The target is an ArsC family protein.

Target sequence: MQPPTAKELSAWQKQSGLPLKRYFNTSGLQYRALGLKERLPEMTEREQLELLAADGMLVKRPILVTDTAVLVGFRETEWEGML

Starting minibinder sequence: SEEERKELLNLLKEAHATKFSPEETKHLIVFLAKMKKKGEVDPEILEKYLKVTPIPTPGSTLYIIPIPHKGNIVRIFFEHKN

Predicted structure:
Amino acid sequence: MQPPTAKELSAWQKQSGLPLKRYFNTSGLQYRALGLKERLPEMTEREQLELLAADGMLVKRPILVTDTAVLVGFRETEWEGML
Amino acid sequence: SEEERKELLNLLKEAHATKFSPEETKHLIVFLAKMKKKGEVDPEILEKYLKVTPIPTPGSTLYIIPIPHKGNIVRIFFEHKN
Repeated sequence: MQPPTAKELSAWQKQSGLPLKRYFNTSGLQYRALGLKERLPEMTEREQLELLAADGMLVKRPILVTDTAVLVGFRETEWEGML
Repeated sequence: SEEERKELLNLLKEAHATKFSPEETKHLIVFLAKMKKKGEVDPEILEKYLKVTPIPTPGSTLYIIPIPHKGNIVRIFFEHKN
């Protein structure tokens, strides 16, 4: 099983309806080291997806993928409601 | 806690040996995620009990756990920091 690709992340973002920023581990060291708080507004969606696919430290976890939903970050009531 | 970890292992063994209802599967998924958040789902559980192959990424290891649920496969993406 390979890490999620940019295509998979794009599909997940569309399915979840969540802004792509939600997928970034904004409290992470790599997020801060790359200065992404300031850079993300200037980046295209494609650039953001390629960055997430290339660097697993940037992706917020855990992620739950079902046939109807994609949930990013564990939230017990949210996960119970979609399962 | 050690008691909760043992409970998780027993639940995983039961899931392998019997067919879980949708409610039992939901409980397993939520319990597994809660235990992972507490730091009590280590690589041994993922690799040996769930038979998930680790996927190295810069600074961490990704685990993708397929779980049959309601006629489909639910996938849970966990991270273990190196």

Every structure and binding outcome described here is a computed prediction, and none comes from a measurement.

## Candidate 1: p.Ile55Pro/p.Leu62Ser

In the binder's first strand, Ile55 rests against target Met1, while Leu62 in the second strand touches target Pro3 and Arg61. Changing them to proline and serine is predicted to weaken binding greatly, so the starting design remains the parent sequence.

No reliable bound structure emerges. Proline may distort the strand, and serine offers little nonpolar surface, but their effects cannot be separated here.

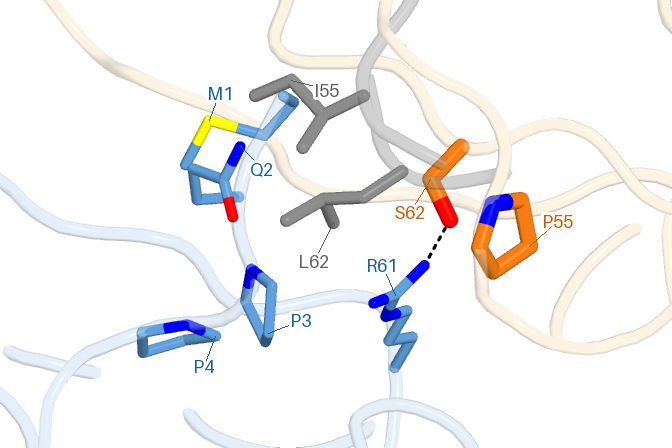
The sites of p.Ile55Pro/p.Leu62Ser, with old side chains in gray, new ones in orange, and target Met1, Pro3 and Arg61 among the residues in blue. Here and below, any dashes link polar atoms that lie close in one sampled model; the text goes by what most predictions agree on, which may be fewer bonds.

## Candidate 2: p.Ala33Met

Ala33, on the binder's second helix, sits against target Phe74 and Trp79. With methionine here, predicted affinity falls sharply, and the mutation is dropped.

The binder can no longer be placed with confidence. The space beside these aromatic rings probably suits a methyl group much better than a long side chain.

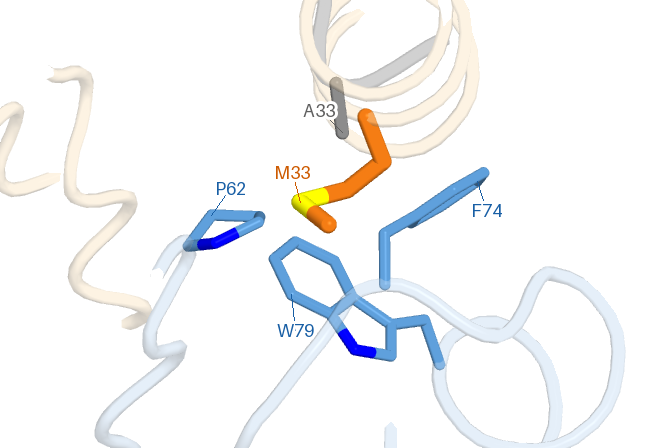
The p.Ala33Met variant laid onto the parent's pose, near target Pro62, Phe74 and Trp79.

## Candidate 3: p.Val30Tyr/p.Phe77Trp

Binder Val30 contacts target Phe74, Glu76 and Glu80 from the second helix. Phe77, in the binder's third strand, touches target Pro4, Trp12, Ile63 and Val65. Enlarging both gives a candidate that ranks far worse and is set aside.

Its bound pose is uncertain. Crowding is a plausible cause, at either position or both.

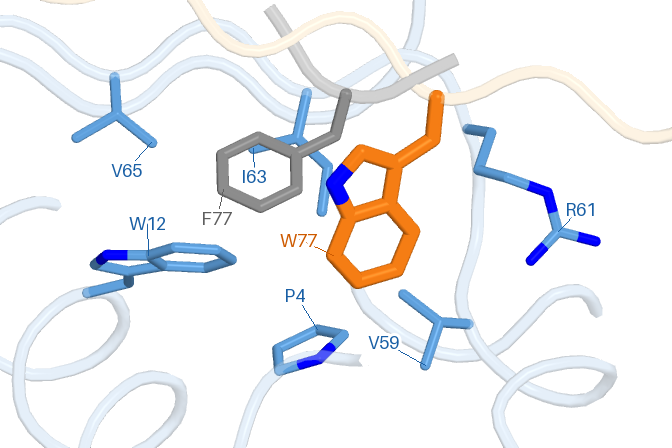
The p.Phe77Trp site, with target residues including Pro4, Trp12, Ile63 and Val65.

## Candidate 4: p.Glu79Phe

Further along the binder's third strand, Glu79 lies against target Arg61 and forms a salt bridge with it. Phenylalanine in its place is predicted to strengthen binding greatly, and this becomes the parent sequence.

The new ring settles onto target Gly56 and Val59, and a backbone hydrogen bond links the residue to target Arg61. Elsewhere, binder Ser60 and Lys81 reach target Met57, and binder Lys37 meets target Phe74. Binder Lys34 stops packing against target Glu76, as does binder Phe77 against target Ile63. Covering a nonpolar patch seems to be worth more than the salt bridge, which has to compete with water.

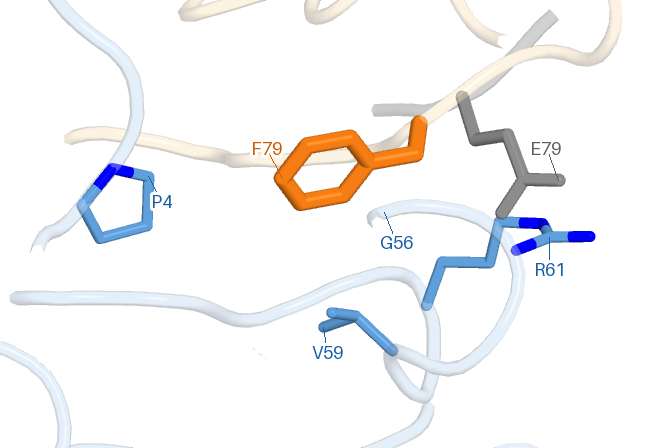
The p.Glu79Phe site beside target Pro4, Gly56, Val59 and Arg61.

## Candidate 5: p.Phe77Tyr

Binder Phe77 now touches target Trp12 and Val65, and its backbone hydrogen-bonds to that of target Ile63. When tyrosine adds a hydroxyl to the ring, computed binding goes down, and the parent is unchanged.

Tyrosine makes the same contacts, so they do not explain the loss. There may be a cost to partly burying the polar hydroxyl.

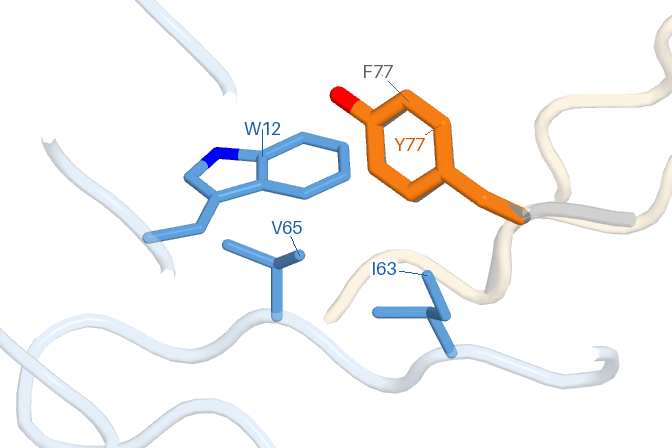
The p.Phe77Tyr site beside target Trp12, Ile63 and Val65.

## Candidate 6: p.Arg75Lys

Binder Arg75 pairs with target Val65 through a hydrogen bond between their backbones. Lysine keeps the positive charge. The predicted effect is strongly negative, so arginine stays.

The backbone bond survives, while binder Lys34 regains target Glu76 and binder Val30 loses target Glu80. These small shifts do not readily account for so large a drop, a reminder that similar side chains are not always interchangeable.

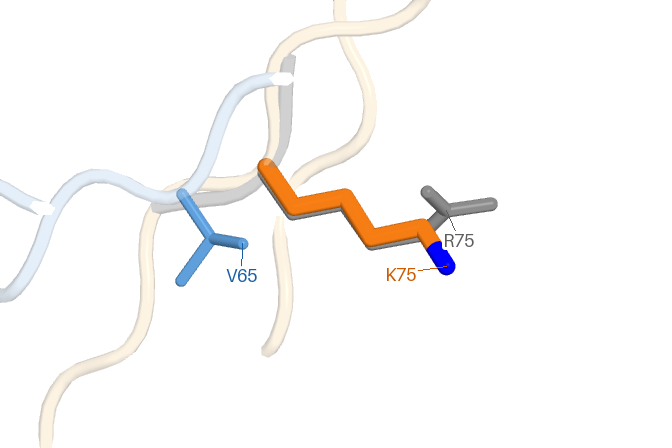
The p.Arg75Lys site next to target Val65.

## Candidate 7: p.Phe77Asp

This mutation puts a short, charged side chain where the binder's ring meets target Trp12 and Val65. Predicted affinity falls steeply, and the candidate is discarded.

There is no dependable pose to inspect. Aspartate probably gives up the ring's packing while bringing a charge to a nonpolar surface.

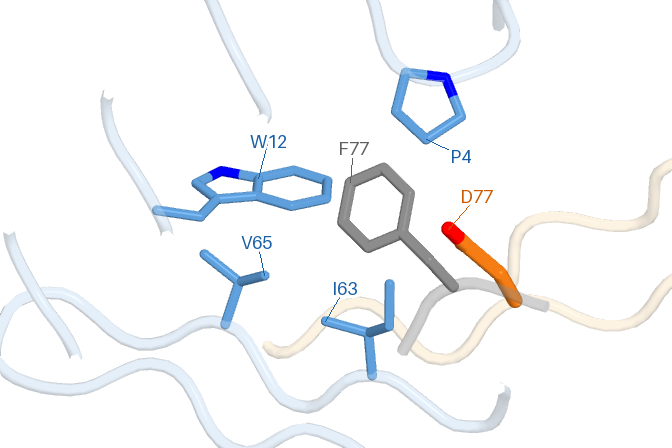
The p.Phe77Asp site with target Pro4, Trp12, Ile63 and Val65.

## Candidate 8: p.Ile67Leu

Ile67, in the binder's second strand, has no consistent contact with the target. The leucine version ranks worse and is not kept.

Leucine has no lasting target partner either, so the interface offers no explanation. Beta-branched residues such as isoleucine tend to favor strands, which may help the binder hold its shape.

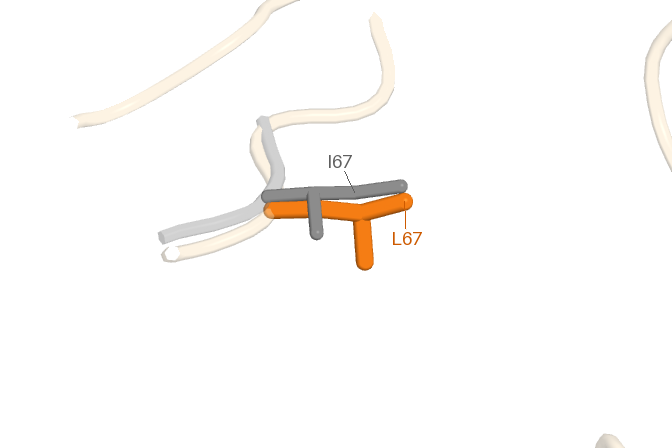
The p.Ile67Leu site, with no target residue near enough to draw.

## Candidate 9: p.Lys37Ala/p.Phe77Tyr

Lys37, on the binder's second helix, leans on target Phe74, and binder Phe77 lies against target Trp12 and Val65. With alanine and tyrosine in these places, predicted affinity rises, and both mutations enter the parent sequence.

Ala37 only grazes target Pro62 and Phe74, while Tyr77 keeps the contacts of the old ring. Candidate 5 differs only in retaining Lys37, which points to alanine as the source of the gain. Removing a long, charged side chain may let the helix sit more comfortably on a nonpolar surface. Alanine is not tested alongside the original binder Phe77.

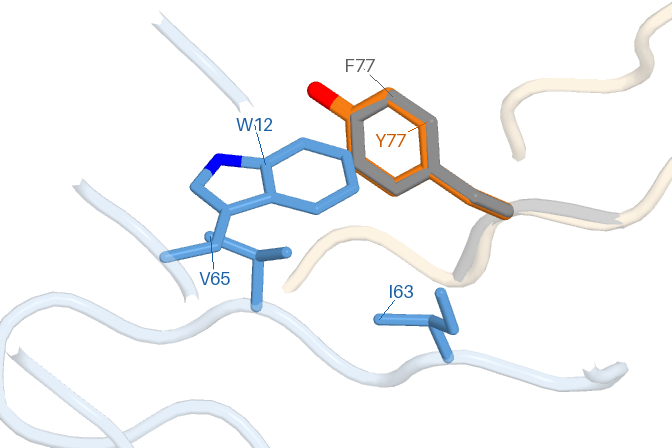
The p.Phe77Tyr site in this double mutant, with target Trp12, Ile63 and Val65.

## Candidate 10: p.Lys36Ile

The neighboring binder residue, Lys36, makes no steady contact with the target. Replacing it with isoleucine has a positive predicted effect, and the mutation is carried forward.

Ile36 nestles against target Arg61 and Pro62. A compact hydrophobic side chain probably suits the proline ring and the aliphatic stem of the arginine, extending the area that the helix covers.

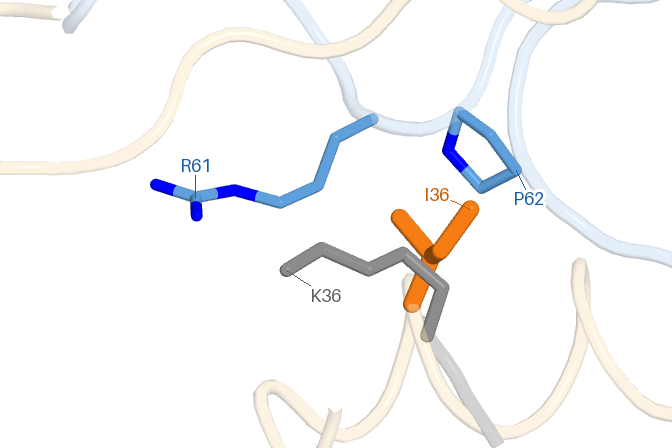
The p.Lys36Ile site beside target Arg61 and Pro62.

## Candidate 11: p.Ala33Thr/p.Ile55Thr

Threonine replaces both binder Ala33, which touches target Phe74 and Trp79, and binder Ile55, which touches target Met1 and Pro3. Computed binding goes down a long way, and neither change is retained.

Thr33 keeps target Trp79 but trades Phe74 for Pro62, and Thr55 shifts to target Gln2. Some contacts appear elsewhere, including a salt bridge from binder Lys34 to target Glu76, but binder Ile29 and Ile36 lose target Trp79 and Arg61, respectively. Extra bulk at 33 or added polarity at either site could be responsible.

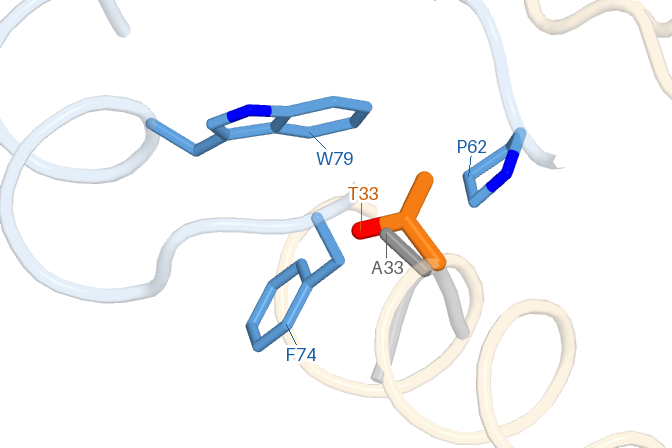
The p.Ala33Thr site with target Pro62, Phe74 and Trp79.

## Candidate 12: p.Ile55Phe/p.Phe78Leu

Binder Ile55 rests on target Met1 and Pro3, whereas binder Phe78 only brushes target Arg61 and Pro62. Together, these mutations are predicted to weaken binding, leaving the parent as it is.

Phe55 adds target Gln2 to its partners, and Leu78 skims only target Arg61. The contacts give no clear cause, though losing the ring at 78 might loosen the binder's own packing.

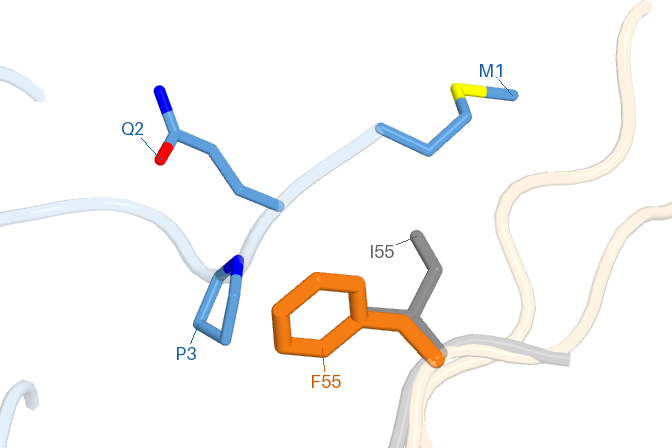
The p.Ile55Phe site beside target Met1, Gln2 and Pro3.

## Candidate 13: p.Leu62Asp

In the current parent, binder Leu62 lies against target Pro3. With aspartate here, the design ranks far worse, so leucine remains.

Asp62 hardly reaches target Pro3 and Pro4. Other binder residues pick up contacts near the start of the target chain, but binder Ile29, Ile36 and Thr57 lose target Trp79, Arg61 and Pro3, respectively. A carboxylate is probably a poor match for proline rings. A preference for a nonpolar residue would also fit candidate 1, which has serine here.

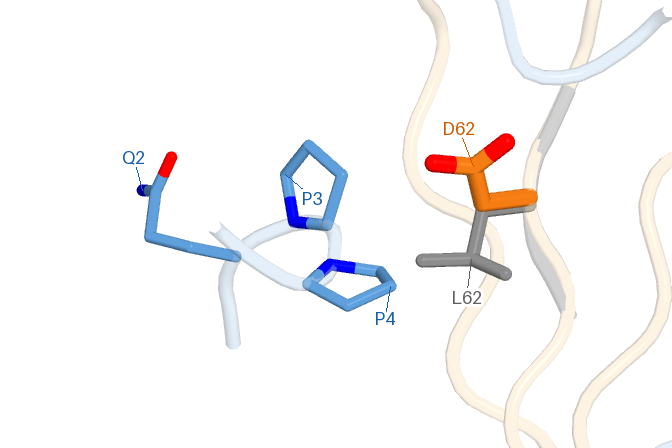
The p.Leu62Asp site beside target Gln2, Pro3 and Pro4.

## Candidate 14: p.His80Asp

His80, late in the binder's third strand, makes glancing contact with target Met57 and Arg61. Aspartate leaves predicted affinity about level and is not adopted.

It does form a salt bridge with target Arg61. The attraction may be offset by the cost of drawing both charges away from water.

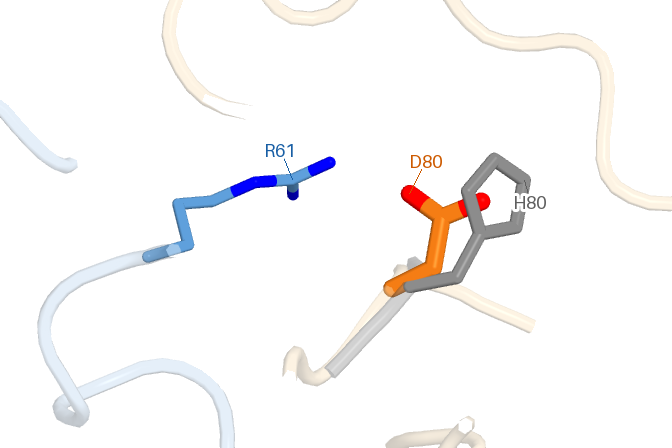
The p.His80Asp site next to target Arg61.

## Candidate 15: p.Lys81Pro

Binder Lys81 touches target Met57. The proline variant ranks about the same, and the parent keeps lysine.

Proline also touches target Met57, suggesting that this contact needs only some hydrocarbon surface. So near the chain's end, its restricted backbone may matter little.

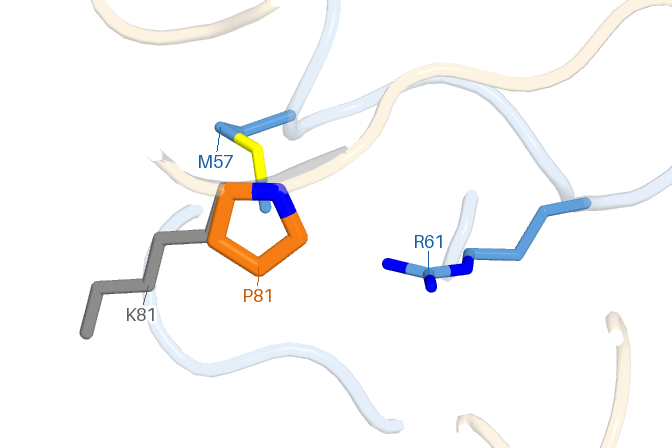
The p.Lys81Pro site with target Met57 and Arg61.

## Candidate 16: p.Val74Leu

Val74, in the binder's third strand, sits against target Leu64 and Thr66. Computed binding hardly moves with leucine, so valine stays.

Leucine has the same partners. The site appears to have room for an extra carbon without rewarding it.

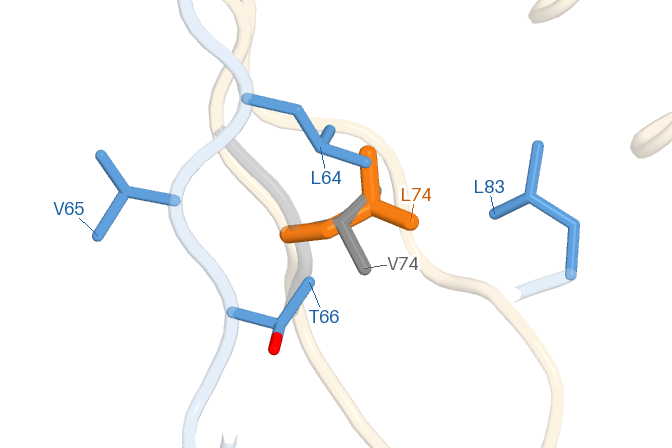
The p.Val74Leu site among target Leu64, Val65, Thr66 and Leu83.

## Candidate 17: p.Ile29Trp

From the second helix, binder Ile29 contacts target Trp79 and Leu83. The predicted effect of tryptophan is roughly neutral, and it is not carried forward.

Trp29 only brushes target Leu83, while binder Ala37 and Ile76 gain target Phe74 and Trp79, respectively. Binder His69 moves its hydrogen bond from the backbone of target Leu83 to that of Met82, and binder Lys70 loses its bond to target Leu83. These gains and losses may cancel.

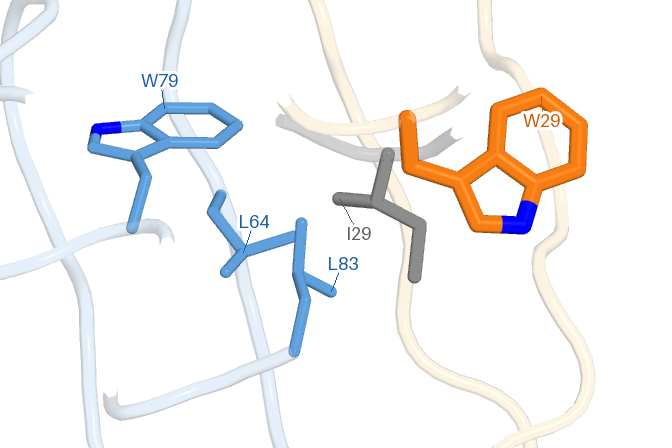
The p.Ile29Trp site near target Leu64, Trp79 and Leu83.

## Candidate 18: p.Asn72Lys/p.His80Phe

Binder Asn72 hydrogen-bonds to target Asp67, and binder His80 lightly touches target Met57 and Arg61. With lysine and phenylalanine, predicted affinity is essentially unchanged, and the parent stands.

Lys72 lies against target Asp67 and forms a salt bridge, while Phe80 stays as loosely engaged as histidine. One polar interaction seems simply to substitute for another.

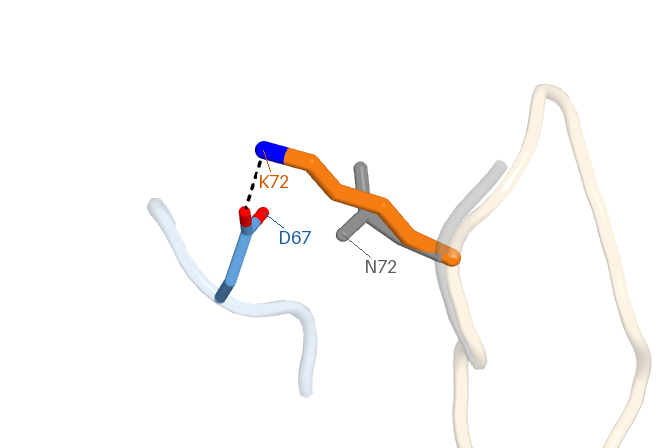
The p.Asn72Lys site next to target Asp67.

## Candidate 19: p.Ala17Lys

Ala17, on the binder's first helix, has no regular target partner. The lysine variant ranks level with the parent and is not taken up.

Lysine finds no steady partner either, as expected for a position away from the interface.

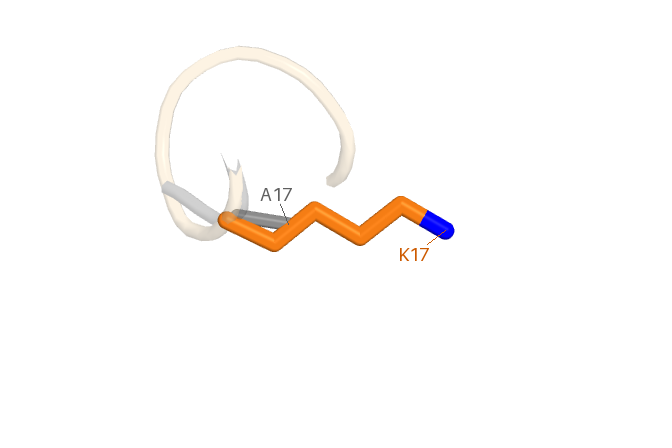
The p.Ala17Lys site, with no target residue close enough to show.

## What the predictions favor

The best design is candidate 10, which carries p.Lys36Ile/p.Lys37Ala/p.Phe77Tyr/p.Glu79Phe. It ranks far better than the starting design, and its interface is predicted with confidence.

Final sequence: SEEERKELLNLLKEAHATKFSPEETKHLIVFLAKMIAKGEVDPEILEKYLKVTPIPTPGSTLYIIPIPHKGNIVRIYFFHKN

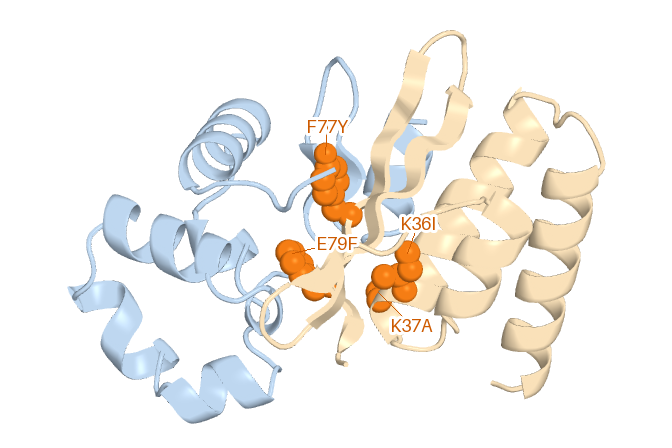
The whole final complex, with the target in pale blue, the binder in pale orange and side chains that differ from the start as orange spheres.

The predictions favor a binder that pairs a strand with the target's backbone and covers the nonpolar patches around it. Binder Arg75 and Tyr77 supply the pairing, with target Val65 and Ile63. Arginine is strongly preferred to lysine at 75, for unclear reasons. Position 77 suits a six-membered aromatic ring against target Trp12 and Val65, with phenylalanine ahead of tyrosine in the direct comparison. Phenylalanine at 79, over target Gly56 and Val59, gives the largest predicted gain.

On the binder's second helix, the favored pattern is alanine at 33 against target Phe74 and Trp79, hydrophobic isoleucine at 36 against target Arg61 and Pro62, and alanine instead of lysine at 37. Nonpolar binder residues Ile55 and Leu62 cover the start of the target chain, and binder Ile67 is worth keeping despite its lack of steady contact.

The changes to avoid are bulk at binder position 33 and negative charge at 62 or 77. Binder positions 17, 29, 72, 74, 80 and 81 tolerate the substitutions tried, and the candidates with new salt bridges at 72 or 80 bring no predicted gain. In these models, the target responds best to well-fitted nonpolar side chains around an intact strand pairing.